The target is GTP cyclohydrolase 1 feedback regulatory protein from Neoptera, and the sequence here may be one domain of it.

Target sequence: MSQSGNTCVGKLASVINDESYYYVGVKASPFATDCVVFGLNSDEILALSKRFPNSGSDVMNGTMIKGPPFSIINALAELGYRVICSTGEAEILWTLQREL

Starting design, a 94-residue minibinder: SRLAEALLEQVNEHLRTYRPLREIFREAIEEAGGDAKKIAERVEEKMKGLSMSPQIFEGYVFESVIEKPAEALGLSEAEELRKAFRELIERLPQ

Predicted complex (target, then binder):
Amino acid sequence: MSQSGNTCVGKLASVINDESYYYVGVKASPFATDCVVFGLNSDEILALSKRFPNSGSDVMNGTMIKGPPFSIINALAELGYRVICSTGEAEILWTLQREL
Amino acid sequence: SRLAEALLEQVNEHLRTYRPLREIFREAIEEAGGDAKKIAERVEEKMKGLSMSPQIFEGYVFESVIEKPAEALGLSEAEELRKAFRELIERLPQ
Repeated sequence: MSQSGNTCVGKLASVINDESYYYVGVKASPFATDCVVFGLNSDEILALSKRFPNSGSDVMNGTMIKGPPFSIINALAELGYRVICSTGEAEILWTLQREL
Repeated sequence: SRLAEALLEQVNEHLRTYRPLREIFREAIEEAGGDAKKIAERVEEKMKGLSMSPQIFEGYVFESVIEKPAEALGLSEAEELRKAFRELIERLPQ
């Protein structure tokens, strides 16, 4: 049974306010040693590249960051992001949100 | 002050999408004026409410916000700005 769509939609639909948000995604299997991260701006790429050496290369749909998913999620938390939902089973997409 | 204006320009450009850090810099610059050392001290004090590692600060702030104004300033002002914020990075908790 997939929980992906309901988890993401439910969280976003329940937030009714005037504030603006920015979103990024982290995609990897749970035990991966690197991730593809979507939506980063250039300042964020530079920050993660200092934290995770040999990172920051463009892949077709995102940025390669060399580290396990929760290390990257925790680093994104230092930039104000929080996980709001996740989807998938063998390969997971975590969606993260920060305020603008 | 020329330093304060140059730094504020980079803060507005590169930190506009991370409000807590942007506000910390704006407040620090307003309070300290154009003194690079005092600006860094105010930023360090206000950052006690944030959890940011030296590596994230270096990449997110130092290279984009500090180095850019340093390139536009005179040699002594650029070195004072770099020195003040390099010392701040050395004091950040691991």

The site is mostly helical, mixing the target's hydrophobic Leu46, Ala47 and Leu79 with charged Asp43, Lys50, Arg51 and Glu78, while a strand supplies Arg98. The binder meets it with its first and fourth helices and two loops. All structures and outcomes here are computed rather than measured, so read every effect on binding as a prediction.

What is the net effect on predicted binding when the starting design receives Gly59Ala?

Prediction: A large net loss. Gly59, in the binder's fourth helix, lies close to the target's Asp43, Leu46, Ala47 and Lys50. With alanine there, no reliable binding arrangement emerges, suggesting that even a methyl group does not fit. The starting design stays.

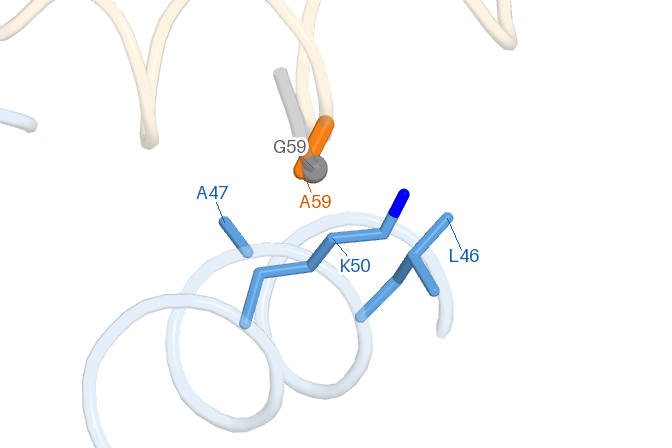
Gly59Ala, with the old residue in gray, the new one in orange and the target's Leu46, Ala47 and Lys50 in blue. These views use one predicted model apiece and draw its polar contacts as dashes; some don't hold up in repeat predictions, and the text doesn't count them.

Is Ser53Thr/Glu58Arg/Glu63Asp worth synthesizing if my goal is tighter binding?

Prediction: No, it probably binds far worse. The binder's loop residue Ser53 hydrogen-bonds to target Glu78 through both backbone and side chain. On the fourth helix, Glu58 grazes target Lys50 and Glu63 forms a salt bridge with it. The candidate cannot be placed with confidence. Arginine may repel that lysine and the shorter aspartate may not reach it, but neither is tested alone.

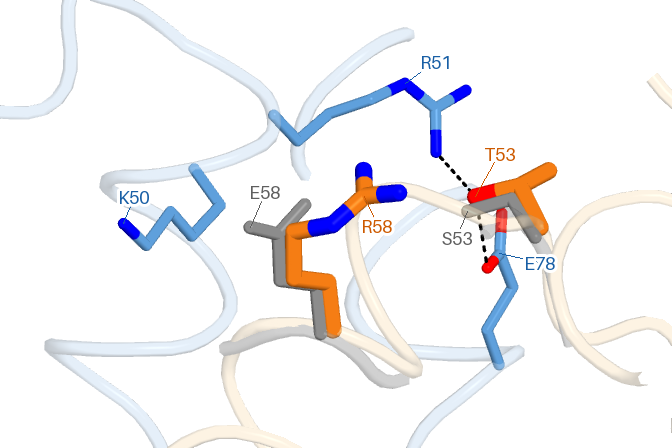
Ser53Thr and Glu58Arg beside the target's Lys50, Arg51 and Glu78.

Could you give me your verdict on Arg16Gln/Glu71Arg: a help, a hindrance or neither?

Prediction: A help, and this becomes the best design so far. The binder's loop residue Arg16 only brushes target Leu100, and neither Gln16 nor position 71 in the fourth helix holds a steady contact. Binder Glu63 gains packing against target Lys50, but the mutated residues' contacts do not explain the gain.

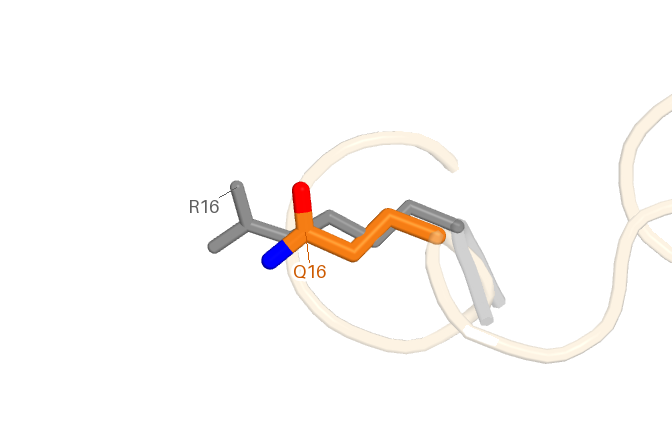
Arg16Gln, with no target residue near enough to draw.

Would you tell me whether Ser53Ala/Glu58Phe/Gly59Ser is a gain or a loss?

Prediction: Seemingly a large loss, with no dependable complex. Alanine removes the hydroxyl that bonds to target Glu78, phenylalanine replaces an acid resting against target Lys50, and serine adds bulk at the binder's close-fitting position 59. Any of these could contribute.

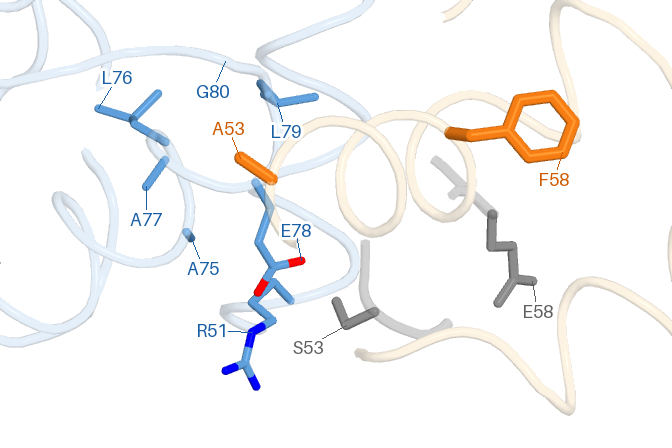
Ser53Ala and Glu58Phe, overlaid on the earlier design's pose, with target residues including Arg51, Glu78 and Leu79.

What's the verdict on Tyr18Leu/Glu58Trp?

Prediction: Unfavourable, with much weaker binding expected. The binder's loop residue Tyr18 lies against target Leu79 and Gly80, and its Glu58 against target Lys50. The candidate finds no convincing fit. Tryptophan gives up a charge that complements lysine, though its effect cannot be separated from the leucine's.

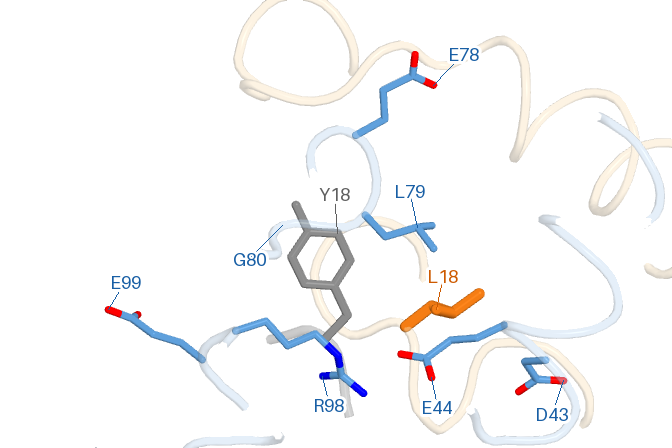
Tyr18Leu with target residues including Glu78, Leu79 and Gly80.

What is the net effect when the best design so far receives Pro69Ala?

Prediction: A net gain in modelled binding, and the mutation is kept. Neither residue makes steady contact with the target. Proline lacks the backbone hydrogen needed for helical hydrogen bonding, so alanine may steady the binder's fourth helix, which carries much of the interface.

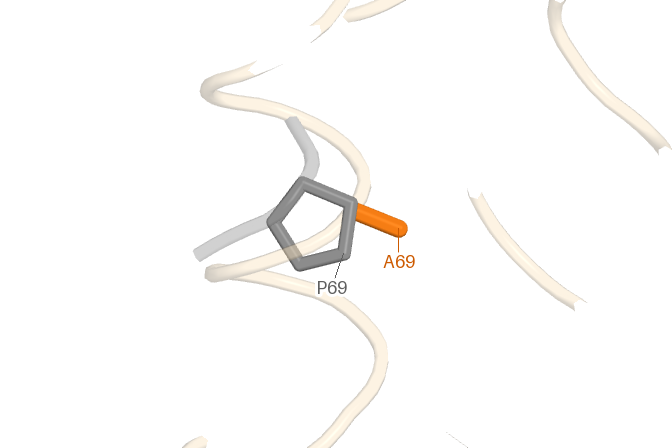
Pro69Ala, with no target residue close enough to show.

Is Thr17Ser/Arg19Lys/Gly59Ala worth making?

Prediction: No, it probably binds far worse. The binder's loop residue Thr17 hydrogen-bonds to and rests against target Arg98, while Arg19 in its second helix skims target Leu100. No trustworthy complex results. Gly59Ala is already damaging alone, so this says little about the other two mutations.

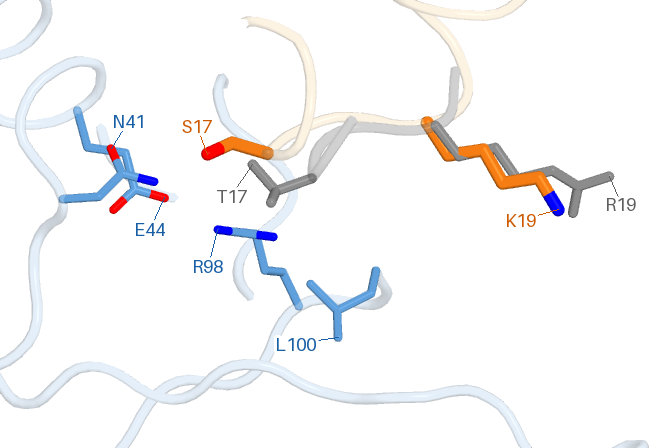
Thr17Ser and Arg19Lys, overlaid on the earlier pose, near the target's Asn41, Glu44, Arg98 and Leu100.

Is His14Glu/Thr17Pro a help, a hindrance or neither?

Prediction: A major hindrance, leaving the binder's placement uncertain. His14, in the binder's first helix, hydrogen-bonds to target Asp43, which glutamate would likely repel. Proline removes the hydroxyl of binder Thr17 and constrains its backbone, both of which bond to target Arg98.

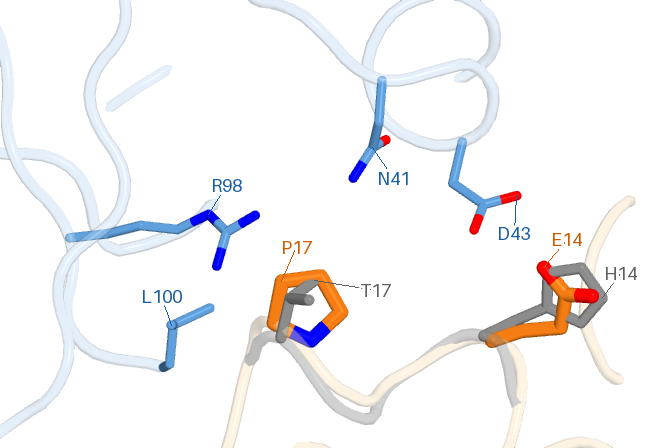
His14Glu and Thr17Pro, overlaid on the earlier pose, with the target's Asn41, Asp43, Arg98 and Leu100.

In your view, is Tyr18Ser/Ile56Val/Ser64Gly a gain or a loss?

Prediction: Seemingly a gain, and all three mutations carry forward. Each smaller residue touches less of the target. Ser18 only grazes target Leu79. In the fourth helix, Val56 keeps the target's Arg51, Glu78 and Leu79 but leaves its Ala47 and Leu48, and Gly64 gives up a hydrogen bond to target Asp43.

Elsewhere, binder Ser53 loses a hydrogen bond to target Arg51, and binder Gln55 its packing against target Lys50. Binder Thr17 trades its backbone bond to target Arg98 for a hydrogen bond to target Glu44, and settles against that residue and Leu79. This reseating of the loop may outweigh the losses, but no single mutation can be credited.

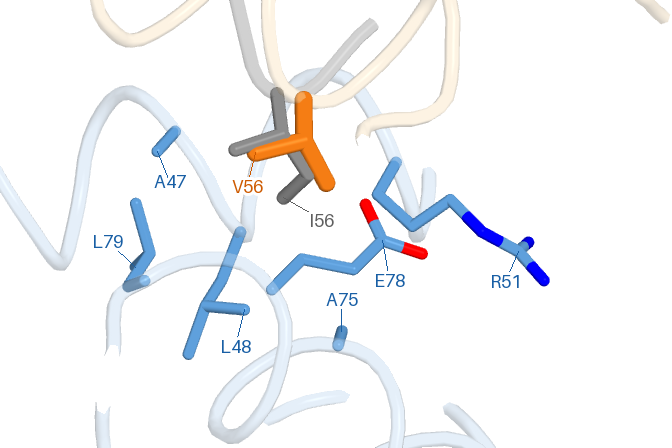
Ile56Val among target residues including Ala47, Arg51, Glu78 and Leu79.

What's the verdict on Glu13Lys/Gln55Ile/Glu58Ile?

Prediction: Unfavourable, with far weaker computed binding. Gln55, in the binder's fourth helix, leans on target Arg51, while its Glu13 and Glu58 lightly touch target Asp43 and Lys50, respectively. The candidate has no reliable placement, perhaps because isoleucines make poor neighbours for the target's two basic residues.

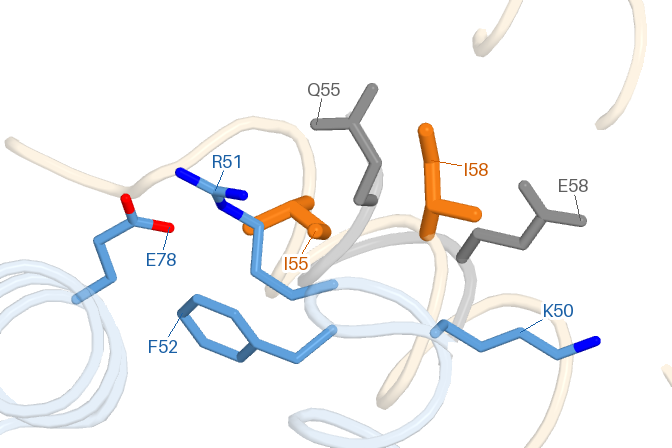
Gln55Ile and Glu58Ile, overlaid on the earlier pose, by the target's Lys50, Arg51, Phe52 and Glu78.

What is the net effect of adding Ser53Gly/Tyr60Arg?

Prediction: A large net loss, with no credible complex. Glycine removes the side-chain bond to target Glu78. Tyr60, in the binder's fourth helix, covers the target's Asp43, Ala47 and Leu79, a partly hydrophobic patch that probably suits a ring better than a flexible, charged chain.

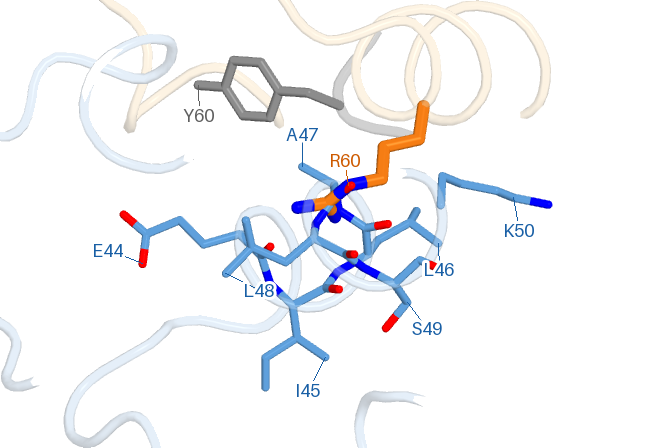
Tyr60Arg, overlaid on the earlier pose, with target residues Glu44 through Lys50.

Is Arg19Met worth synthesizing?

Prediction: No, it probably binds worse. In the best design so far, Arg19 forms a salt bridge with target Glu99, whereas methionine rests on target Leu79. Binder Thr17 loses its contacts with target Glu44 and Leu79. Binder Gln16 and Ser18 gain contacts with target Arg98 and Glu99, respectively, but these apparently do not compensate.

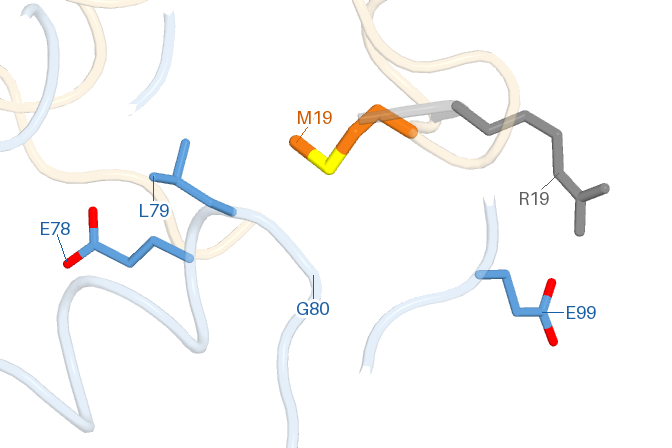
Arg19Met with the target's Glu78, Leu79, Gly80 and Glu99.

Would you call Arg19Pro/Glu58Ala a help, a hindrance or neither?

Prediction: A severe hindrance, with no well-defined complex. Proline cannot keep the salt bridge to target Glu99 and may distort the binder's second helix, while alanine removes a negative charge near target Lys50.

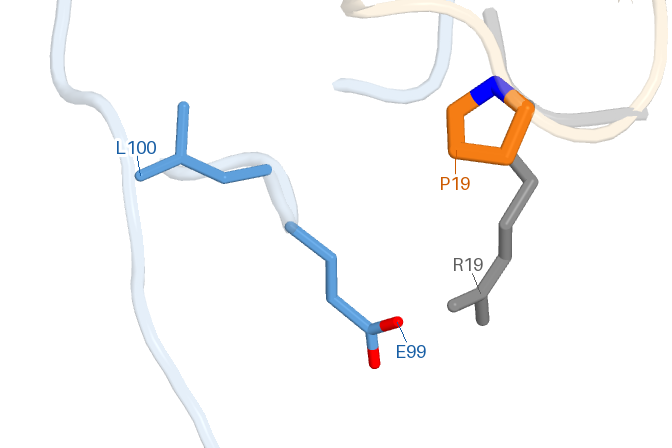
Arg19Pro, overlaid on the earlier pose, beside the target's Glu99 and Leu100.

Would you say Glu13Ala/Gln16Arg/Ser18Tyr is a gain or a loss?

Prediction: Seemingly a large loss. Ala13 and Arg16 lose light contacts with target Asp43 and Arg98, while the restored Tyr18 again covers target Leu79 and Gly80. Binder Ser53 regains its bond to target Arg51, and binder Thr17 switches from target Glu44 to Arg98. This fits the idea that the loop sits better against Glu44, although the three mutations are not separated.

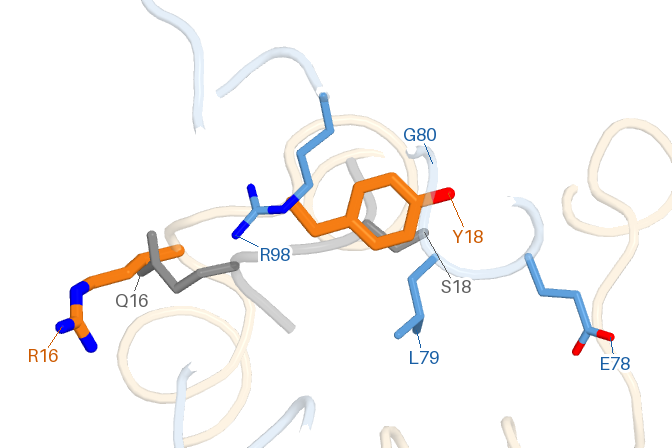
Ser18Tyr and Gln16Arg with the target's Glu78, Leu79, Gly80 and Arg98.

What's the verdict on Arg19Ser/Tyr60Phe?

Prediction: Unfavourable, with much weaker binding expected and no confident fit. Serine cannot form the salt bridge to target Glu99. Phenylalanine keeps the ring of the tyrosine that meets target Asp43, Ala47 and Leu79 but lacks its hydroxyl, whose importance this pair cannot establish.

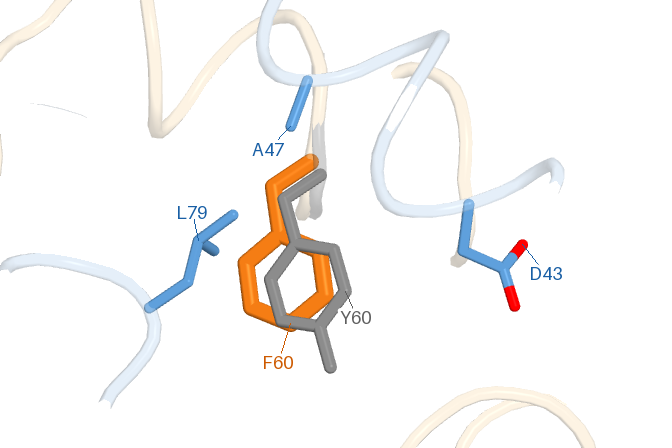
Tyr60Phe, overlaid on the earlier pose, with the target's Asp43, Ala47 and Leu79.

What is the net effect when the best design so far receives Pro54Arg/Val56Ile?

Prediction: A net gain in modelled binding, and both mutations are kept. Arg54 has no steady target contact, and Ile56 meets the target's Arg51, Glu78 and Leu79 just as valine does. Nearby, binder Ser53 gains a hydrogen bond to target Arg51, and binder Gln55 settles against target Lys50. Fuller packing or a subtle shift at the start of the fourth helix could be responsible.

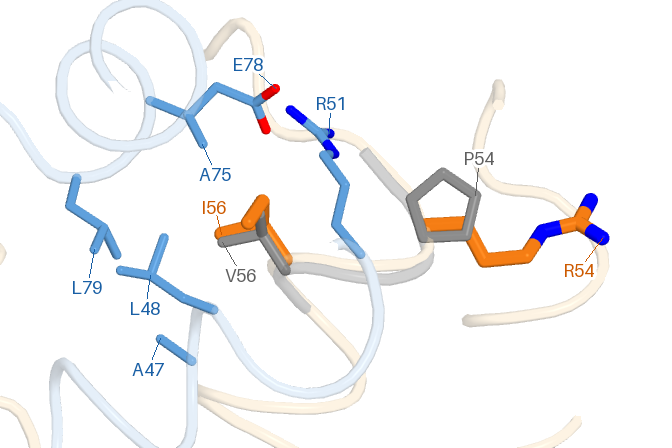
Val56Ile and Pro54Arg with target residues including Arg51, Glu78 and Leu79.

Is Glu13His/Ile56Tyr worth making?

Prediction: No, it probably binds far worse. Glu13, in the binder's first helix, only skims target Asp43, while Ile56 nestles among the target's Arg51, Glu78 and Leu79. The candidate cannot be placed reliably. Tyrosine may be too bulky for that space, though histidine could share the blame.

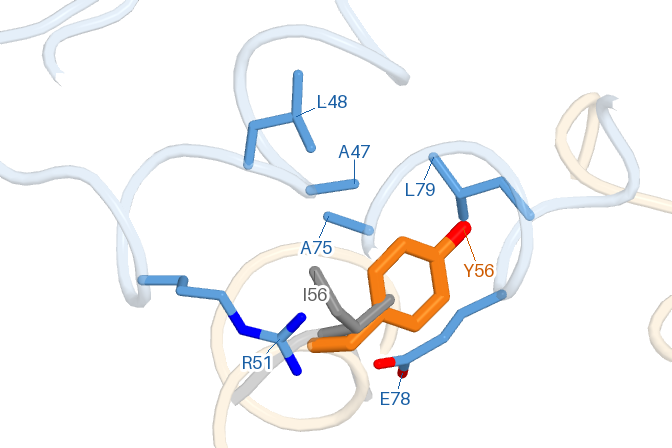
Ile56Tyr, overlaid on the earlier pose, with target residues including Arg51, Glu78 and Leu79.

The best design overall is the Pro54Arg/Val56Ile candidate, predicted to be far better than the start, with a confidently modelled interface. It carries Arg16Gln/Tyr18Ser/Pro54Arg/Ser64Gly/Pro69Ala/Glu71Arg, with position 56 back at isoleucine.

Final sequence: SRLAEALLEQVNEHLQTSRPLREIFREAIEEAGGDAKKIAERVEEKMKGLSMSRQIFEGYVFEGVIEKAARALGLSEAEELRKAFRELIERLPQ

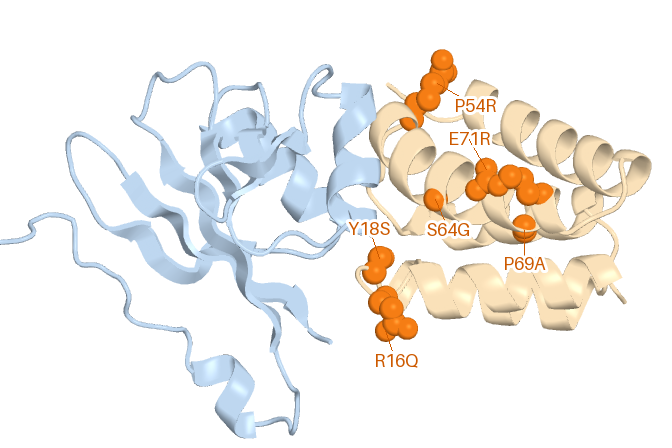
The whole final complex, with the target in pale blue, the binder in pale orange and side chains that differ from the start as orange spheres.

What does this target want from a binder?

The predictions favour a closely fitting fourth helix, with glycine at 59, a branched aliphatic residue at 56 and tyrosine at 60, the last two against target Leu79. Around this core they favour matched polar partners: His14 for target Asp43, Thr17 for target Glu44, Arg19 for target Glu99, and Ser53 for target Arg51 and Glu78. Polar Gln55 and acidic Glu58 and Glu63 complement target Lys50. Alanine is preferred to proline at binder position 69, away from the interface, and a small serine at 18 accompanies the better-faring loop arrangement.

The predictions argue against adding a side chain at binder position 59 or giving up the charge at 19, each tested by a single mutation. Less certainly, because the mutations come in groups, they discourage an aromatic ring at 56, an acid at 14, and replacing Ser53, Glu58 or Tyr60.